# A two-helix minibinder on an ALFIN-LIKE PHD finger protein

The binder covers a mostly helical surface of the PHD finger protein ALFIN-LIKE, from Pentapetalae. Leucine, valine and phenylalanine side chains give this surface its hydrophobic patches, with serines among them and charged residues nearby. The binder has 63 residues and lays two helices, joined by a loop, across the site.

Target sequence: MAARLYPRSVEEVFKDFKGRRAALIKALTTDVEEFYQQCDPDRENLCLYGHPHGEWEVNLPVEEVPPELPEPALGINFARDGMQEKDWLALIAVHSDSWLLSVAFYFGARFSIDKADRKRLFSLINDLPTVFEVGTGAAKKLQKEKSPVSNSSSKSKSNSC

Starting binder: LMKELKRLSNQFYGPMNKLIKEDKEVDGDHNEEFMKIIKKLKKQHEKVMKEIMKKLEEKMKKQ

The two are predicted to dock like this:
């Protein structure tokens, strides 16, 4: 038995990606109330981490970061109360999507998967909706039933505001 | 709040531009699927920032 610290194949990199993605989606949808409360603007700069086993974590930045593991956006909590909740969650989602891609990229590059495998990896990633697409849609799930869909498509009237 | 948004924006574009450079270096040319993802993420970030800045401008006019 050999415990591997890092993924070595397209399938392993994509599985790692999917686990971290699921964690971030959970933070922004199912667990959004707890996530919001943990991102206290009066605390030090906090980061949102997605772990490969589907668990999210809000914590201080890791003091030592291996070169192949990029850091998430720092200080997400400092912007929380300066904008509408939906806008803040969308901002976190787009930064989370960037972080997810960076992790997958560096795992692929670190373990020298070939050109065809890199193409297959990013094709698999490209076939999934982004955290932004899932999180912002799902984050409004309970309110979507009460808010007419025409409001999201009321582009002619919202332009006058 | 403007300082926080600028800082966060730099934390999006800085690492993303580094990835774009490194993508070309890995295979000698850009991976088309990777660049599709990059384009999509940039578009989504721009959409989010546009909405946030619009609301901040409205808030500043009330001052």
């Amino acid at each position: 038995m050999a415990a591997r610290l890092y993924p070595r194949s397209v399938e392993e990199v994509f599985k790692d990606f999917k686990g971290r993605r699921a964690a971030l989606i959970k933070a922004l949808t199912t667990d959004v109330e707890e996530f919001y409360q943990q991102c206290d603007p009066d605390r030090e700069n906090l980061c949102l981490y997605g772990h490969p086993h589907g668990e999210w974590e809000v914590n201080l930045p890791v003091e030592e970061v291996p070169p192949e593991l990029p850091e998430p956006a720092l200080g997400i909590n400092f912007a929380r109360d300066g904008m509408q909740e939906k806008d803040w969650l969308a901002l976190i989602a787009v930064h989370s999507d960037s972080w997810l891609l960076s992790v997958a990229f560096y795992f692929g590059a670190r373990f020298s998967i070939d050109k065809a495998d890199r193409k297959r990896l990013f094709s698999l990633i490209n076939d999934l909706p982004t955290v932004f697409e899932v999180g912002t849609g799902a984050a409004k799930k309970l309110q979507k039933e009460k808010s007419p869909v025409s409001n999201s498509s009321s582009k002619s009237k919202s332009n006058s505001c | 709040l403007m300082k926080e948004l600028k800082r966060l924006s730099n934390q999006f574009y800085g690492p993303m531009n580094k990835l774009i450079k490194e993508d070309k270096e890995v295979d000698g040319d850009h991976n088309e699927e990777f660049m599709k993802i990059i384009k999509k993420l940039k578009k989504q970030h721009e959409k989010v920032m546009k909405e946030i800045m619009k609301k901040l401008e409205e808030k500043m006019k009330k001052q």

Every structure and outcome here reflects how a prediction model sees the interface, and none is a laboratory measurement. Each mutant is made from the best design so far, called the parent, and compared with it. Changes always refer to binder residues.

## Helix 2 and the region around the connecting loop

E57K: predicted binding holds steady against the parent. Position 57 lies toward the end of helix 2, where neither glutamate nor lysine keeps a lasting contact with the target. That probably explains why reversing the charge matters so little. The change is not kept.

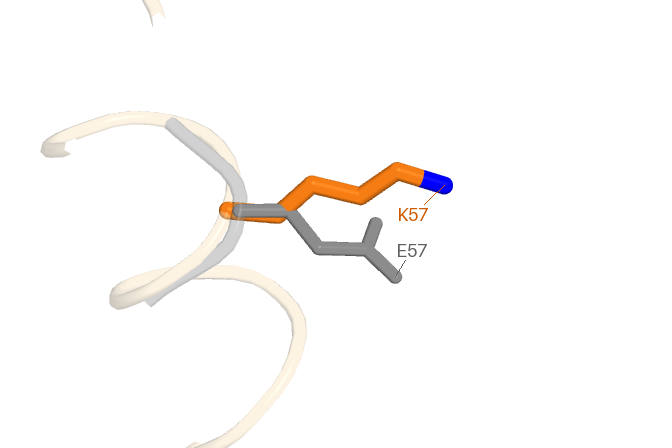
E57K, with the old side chain in gray and the new one in orange; target residues, blue in close-ups, are too distant to appear here. The close-ups each come from a single predicted structure, whose polar contacts are dashed; some don't hold up in repeat predictions, and the text doesn't count them.

If the binder takes on F34L, its engagement with the target will likely be preserved. Leucine at this helix 2 position rests on target L101, F105 and F122 just as phenylalanine does, which suggests that the patch does not require an aromatic partner. On helix 1, binder M16 and L19 gain contact with target L101, while binder L19 and E22 lose target Y106. The parent keeps F34.

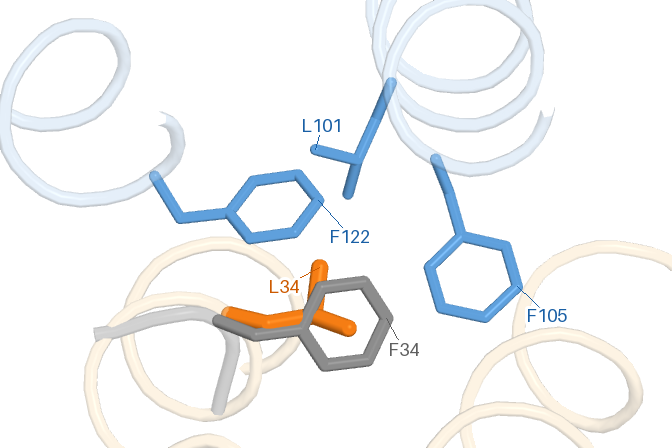
F34L beside target L101, F105 and F122.

Bearing D27I, the binder is predicted to bind with about the same strength. The aspartate, late in helix 1, touches target K115 and forms a salt bridge with target R118, whereas isoleucine lies against target F105 and R118. Binder D29 picks up the salt bridge, which may offset the loss. D27 stays.

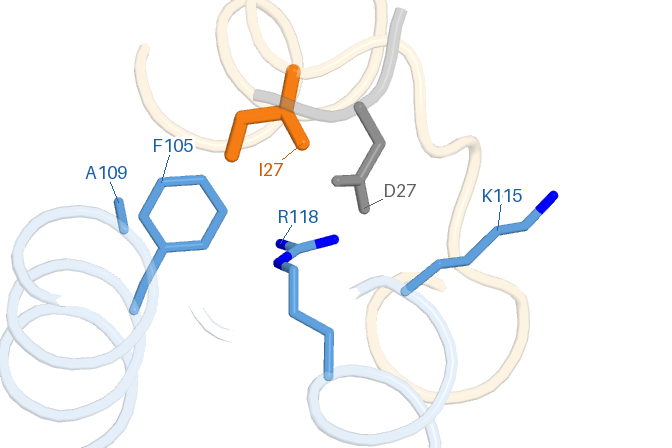
D27I with target F105, A109, K115 and R118.

Against the parent, E32R is predicted to leave binding essentially unchanged. Neither side chain at this early helix 2 position settles against the target, so the reversed charge appears to have no close partner to attract or repel. It is not carried forward.

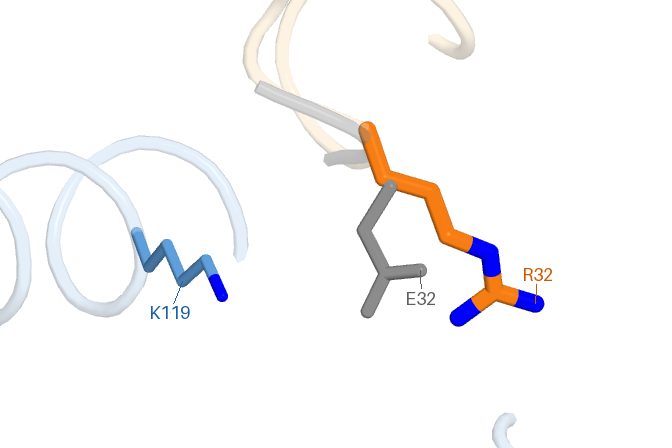
E32R near target K119.

The E33Q+K54Y mutant engages the target about as strongly as the parent in the model. Glutamine, like glutamate, sits against target F122 and S123 and hydrogen-bonds to target N126, so these contacts do not seem to need a negative charge. Farther along helix 2, position 54 has no stable contact as lysine or tyrosine. Neither change is kept.

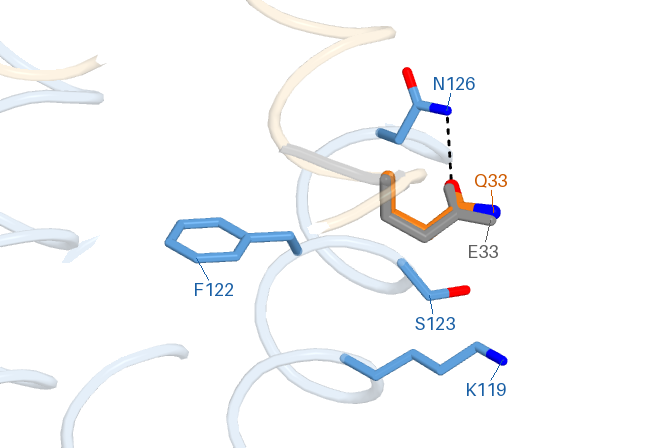
E33Q among target K119, F122, S123 and N126.

For I37V+I52T, the computed effect on binding is unfavorable. Both changes shrink side chains on the contact face of helix 2. Valine at 37 keeps target L101, I125 and N126 but no longer reaches F122. Threonine at 52 keeps target M83 and loses D87 and L91. Thinner hydrophobic packing is a plausible cause, although the pair does not reveal which change is responsible. Both isoleucines stay.

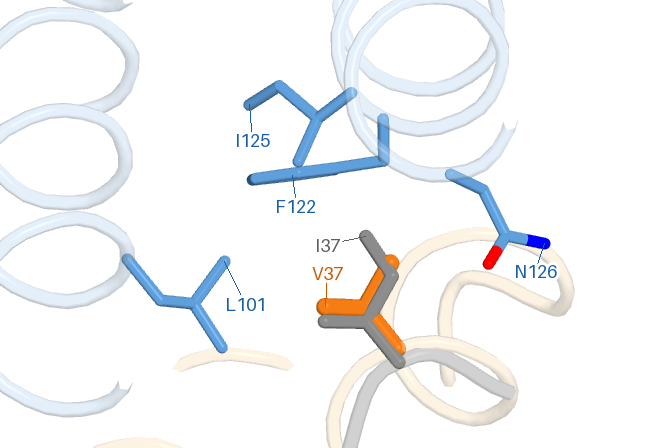
I37V facing target L101, F122, I125 and N126.

E22D+E51K: modelled binding stays level with the parent. The shorter aspartate on helix 1 still touches target F105 but gives up its packing and hydrogen bond with target Y106. On helix 2, E51 only grazes target D87, while lysine forms a salt bridge with it and also comes near the positive target K86. Gains and losses may cancel, and the parent stands.

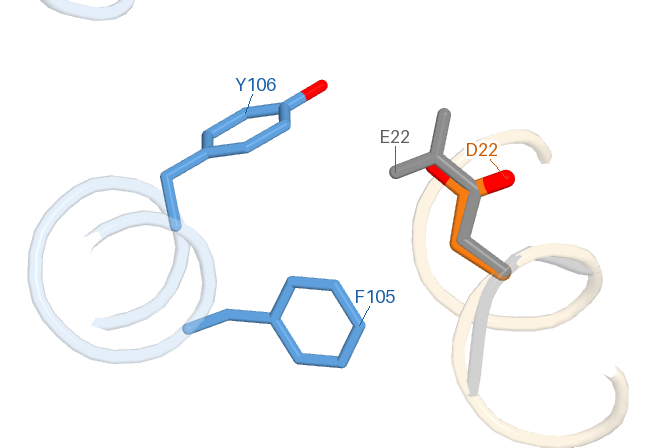
E22D next to target F105 and Y106.

If the binder takes on V26L+Q44I, its engagement with the target will likely be enhanced. Leucine at 26 retains the valine's contact with target R118 and extends to target A109. At 44, glutamine hydrogen-bonds to target T130 and E133 and leans on T130 and F132. Isoleucine gives up those bonds and sits against target V94 and F132.

Binder F12 also gains target V94, and binder N31 bonds to the backbone of target R118, though binder D23 loses its salt bridge with that arginine. Covering nonpolar surface may be worth more here than polar bonds that compete with water, but neither change can be credited alone. Both enter the new parent.

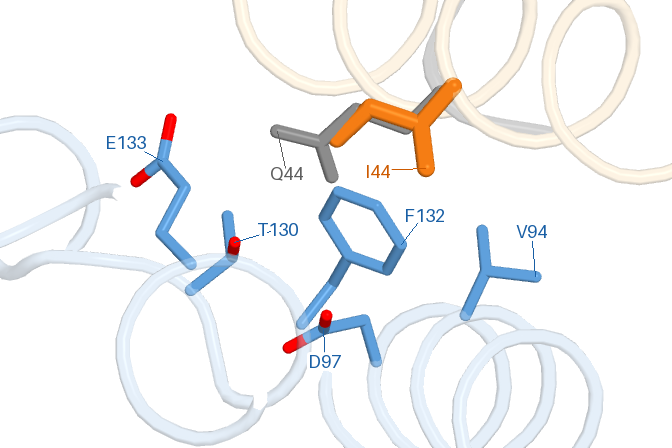
Q44I with target V94, D97, T130, F132 and E133.

Bearing K40R, the binder is expected to hold the target about as firmly as before. Both residues at this helix 2 position touch target T130 and pair with the charge of target E133. Arginine adds hydrogen bonds to target N126 and to the backbone at N126 and L128, yet these bring no evident benefit, perhaps because they only replace bonds to water. K40 stays.

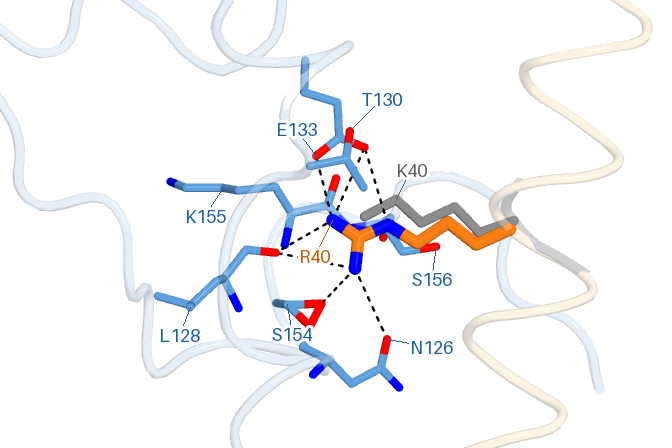
K40R with nearby target residues, including N126, L128, T130 and E133.

Against the parent, E33K is predicted to make the binder neither better nor poorer. Lysine lies along target F122, S123 and N126 without the glutamate's hydrogen bond to N126. Elsewhere, binder D29 gains a salt bridge with target K115, and binder R7 loses its bonds to the backbone of target L74 and G75. Position 33 seems to accept either charge, and the change is not adopted.

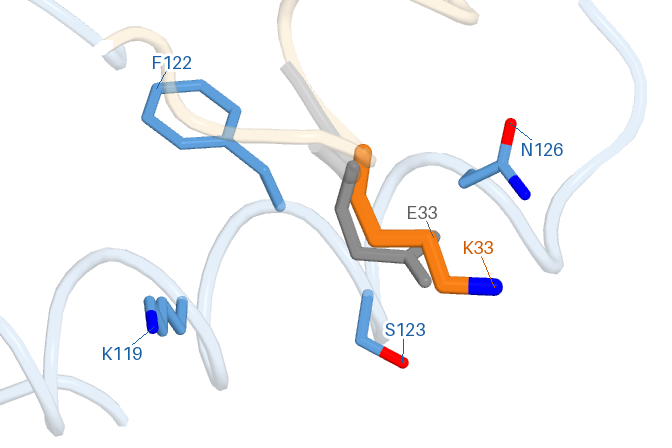
E33K beside target K119, F122, S123 and N126.

## The central face, where both helices meet the target

The F12M+F34W mutant engages the target far less strongly than the parent in the model. Methionine on helix 1 still meets target V94, H95 and S98, and tryptophan on helix 2 still meets target L101, F105 and F122. Binder I37 loses target F122 and binder R7 loses its backbone bonds, but the contacts alone do not explain so large a drop.

Tryptophan may be too bulky for a site that accepts phenylalanine or leucine, or flexible methionine may replace the ring at 12 poorly. The two effects cannot be separated, and both changes are dropped.

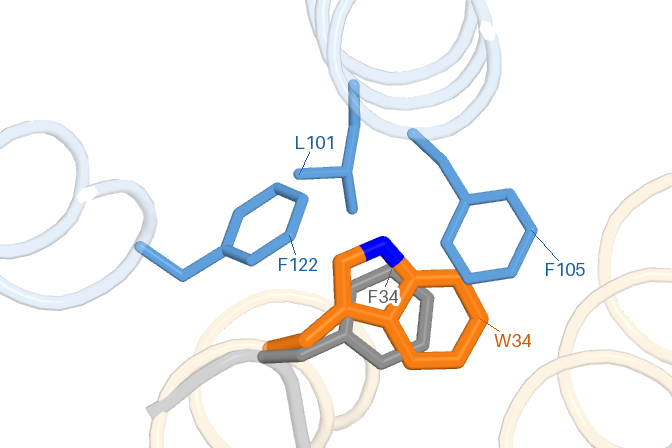
F34W against target L101, F105 and F122.

For E4F+I37P, the computed effect on binding is neutral. Phenylalanine at 4 touches target F78, as glutamate does. Proline at 37 keeps target L101 and N126 but loses F122 and I125, while binder L41 gains target S98 and L101. Proline inside a helix is usually disruptive, so this tolerance is surprising, and the neighboring contacts or the other change may be masking a cost. Neither change is kept.

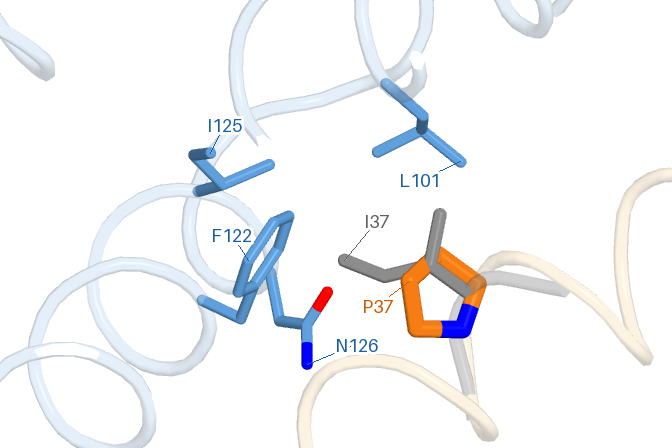
I37P with target L101, F122, I125 and N126.

K36F: predicted binding remains close to the parent's. The lysine on helix 2 hardly reaches target N126, whereas the ring rests against it. Binder E33 meanwhile loses its hydrogen bond to that asparagine and forms a salt bridge with target K119. This looks like an even exchange, and K36 stays.

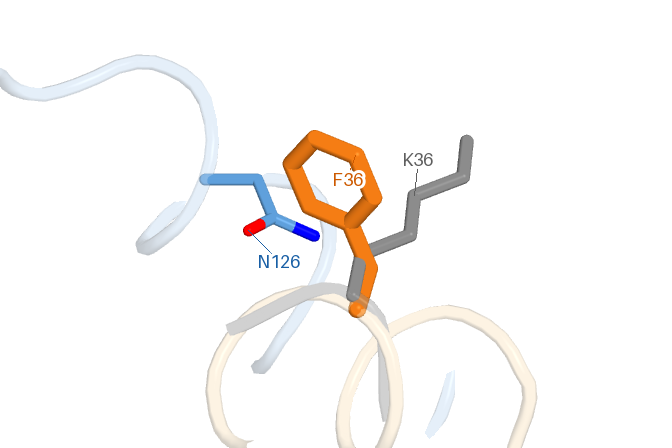
K36F next to target N126.

If the binder takes on R7V+L41F, its engagement with the target will likely be impaired. Arginine on helix 1 hydrogen-bonds to the backbone of target L74 and G75, while valine finds no lasting partner. Phenylalanine on helix 2 adds target S98 and L101 to the leucine's contact with D97, but binder I44 loses target V94.

The lost arginine bonds are an incomplete explanation, since they also disappear in E33K without a penalty. Valine's weak preference for helices or a shift in packing around the ring could contribute. Neither change goes forward.

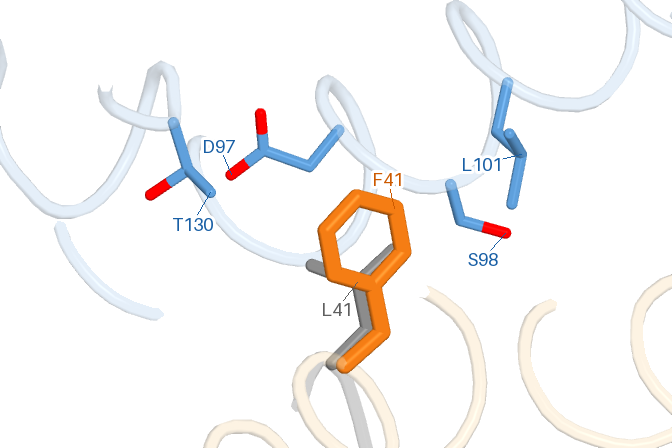
L41F among target D97, S98, L101 and T130.

Bearing D23F+E33Y, the binder is predicted to bind with much the same strength. Position 23 on helix 1 extends its reach from target F105 to R118 and F122. Tyrosine at 33 spreads over target K119, F122, S123 and N126, without the glutamate's hydrogen bond. However, binder F34 loses target F105 and binder I37 loses target F122, so the new rings may mostly take over surface that is already covered. The parent stands.

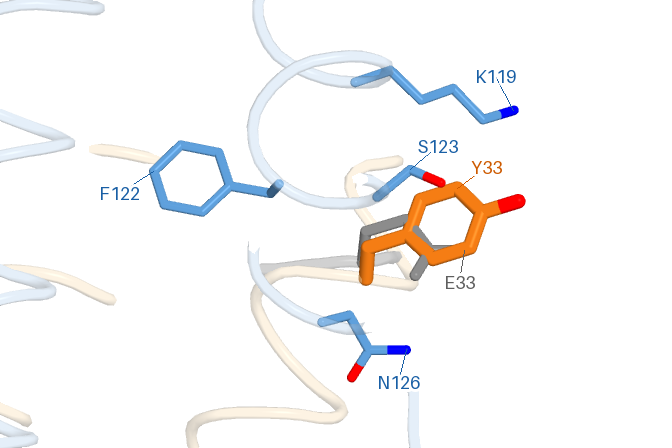
E33Y facing target K119, F122, S123 and N126.

Against the parent, P15R is predicted to make a better binder. The proline sits in the middle of helix 1 with no sustained target contact. Arginine lies along target S98, W99 and S102, and hydrogen-bonds to S98 and the backbone of target E71. Along the same helix, binder L8, M16 and L19 gain target H95, S98 and L101, respectively.

The long side chain probably fills unused space while offering hydrogen bond donors at its tip. Removing a mid-helix proline may also help the helix seat itself. P15R joins V26L+Q44I in the parent.

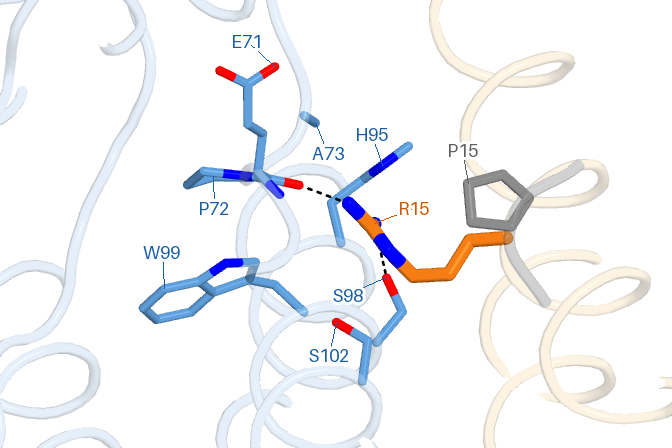
P15R with target E71, P72, A73, H95, S98, W99 and S102.

The L41Y mutant engages the target about as strongly as the parent in the model. Leucine here touches target D97 and S98, and tyrosine adds L101 and T130. In return, binder K40 loses its packing with target T130 and binder I44 loses target V94. An aromatic ring is thus tolerated at 41 in this parent, which cautions against blaming ring size for the R7V+L41F result. L41 stays.

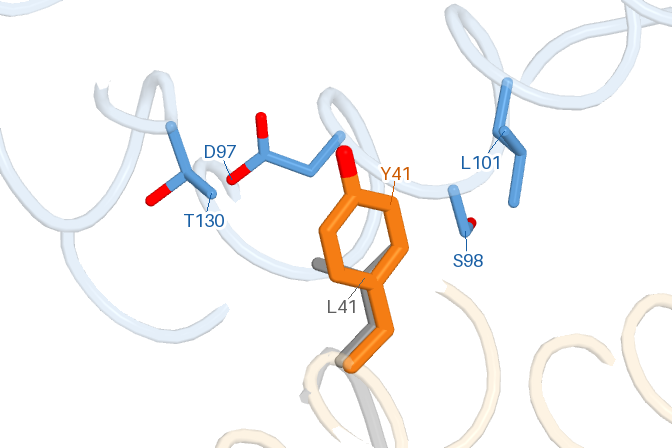
L41Y beside target D97, S98, L101 and T130.

## The start of helix 1 and the middle of helix 2

For E4P, the computed effect on binding is favorable. Glutamate touches target F78, while proline touches both F78 and A79. Its compact nonpolar ring may fit this spot more closely than glutamate or the phenylalanine in E4F+I37P, neither of which makes the A79 contact. Proline is also generally comfortable near the start of a helix, where its missing backbone NH costs little. E4P is carried into the parent.

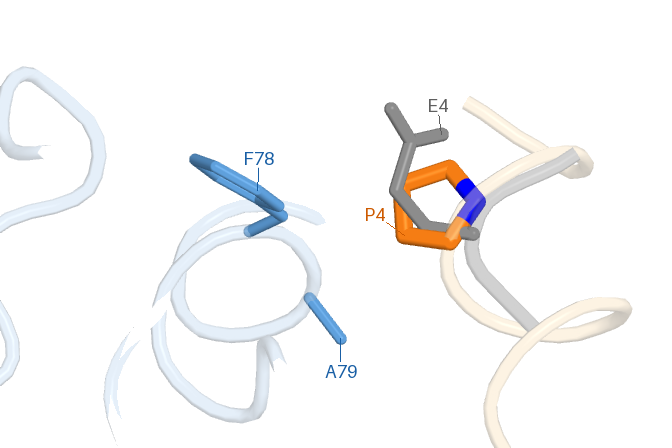
E4P against target F78 and A79.

I44L+H45F: predicted binding holds steady against the parent. Leucine keeps the isoleucine's contacts with target V94 and F132. Phenylalanine keeps the histidine's contact with target V94 and adds L91. Elsewhere, binder R7 gains a hydrogen bond to target N45 and binder L19 loses target L101. The extra hydrophobic contact brings no clear net gain, and neither change is kept.

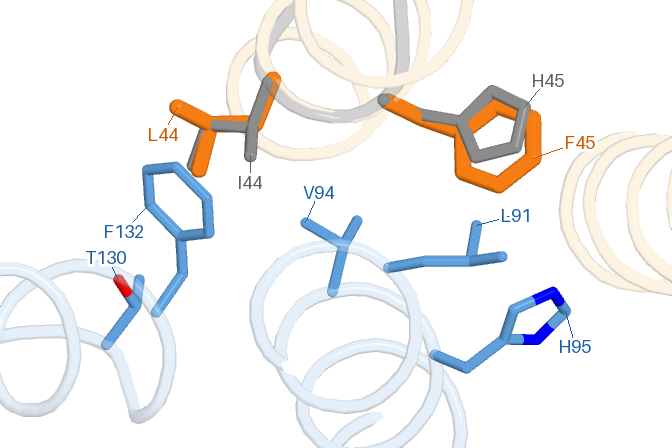
I44L+H45F with target L91, V94, H95, T130 and F132.

## The whole interface

The best design carries E4P+P15R+V26L+Q44I. It is predicted to be a far better binder than the starting design, and its interface is modelled with confidence.

Final binder: LMKPLKRLSNQFYGRMNKLIKEDKELDGDHNEEFMKIIKKLKKIHEKVMKEIMKKLEEKMKKQ

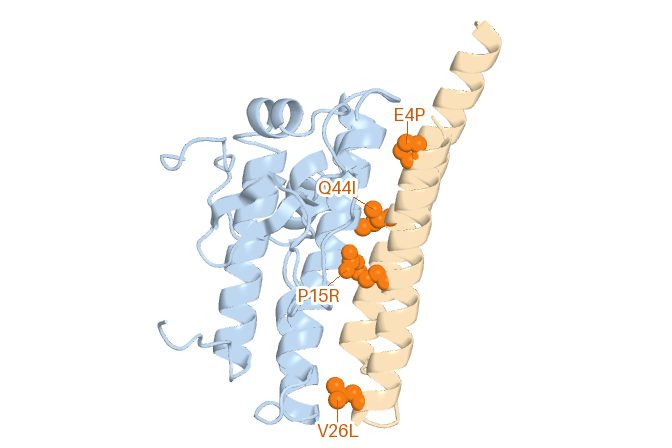
The final complex, with the target in pale blue, the binder in pale orange and the side chains that differ from the start as orange spheres.

Along helix 1, the predictions favor proline at binder position 4, against target F78 and A79, and arginine at 15, reaching across target S98, W99 and S102 to the E71 backbone. They also favor leucine at 26 together with isoleucine at 44 on helix 2. The former meets target A109 and R118, and the latter covers target V94 and F132, where leucine appears acceptable too.

The rest of the modelled interface is largely hydrophobic. Binder F12 covers target H95 and S98. Binder L19, F34 and I37 share the patch formed by target L101, F105 and F122, with either phenylalanine or leucine serving at 34. Binder V48 and I52 cover the area around target L91. At the edges, binder D27, K40 and K55 complement the charges of target R118, E133 and D87.

The predictions argue against combining methionine at 12 with tryptophan at 34 most strongly, and also against I37V+I52T and R7V+L41F, though no single change in those pairs is isolated. They offer little reward for reversing charges at binder positions 32, 33 or 57, or for adding rings over surface that neighbors already cover. Overall, they favor keeping the hydrophobic face intact and reaching unoccupied target surface with side chains that suit their place in the helix.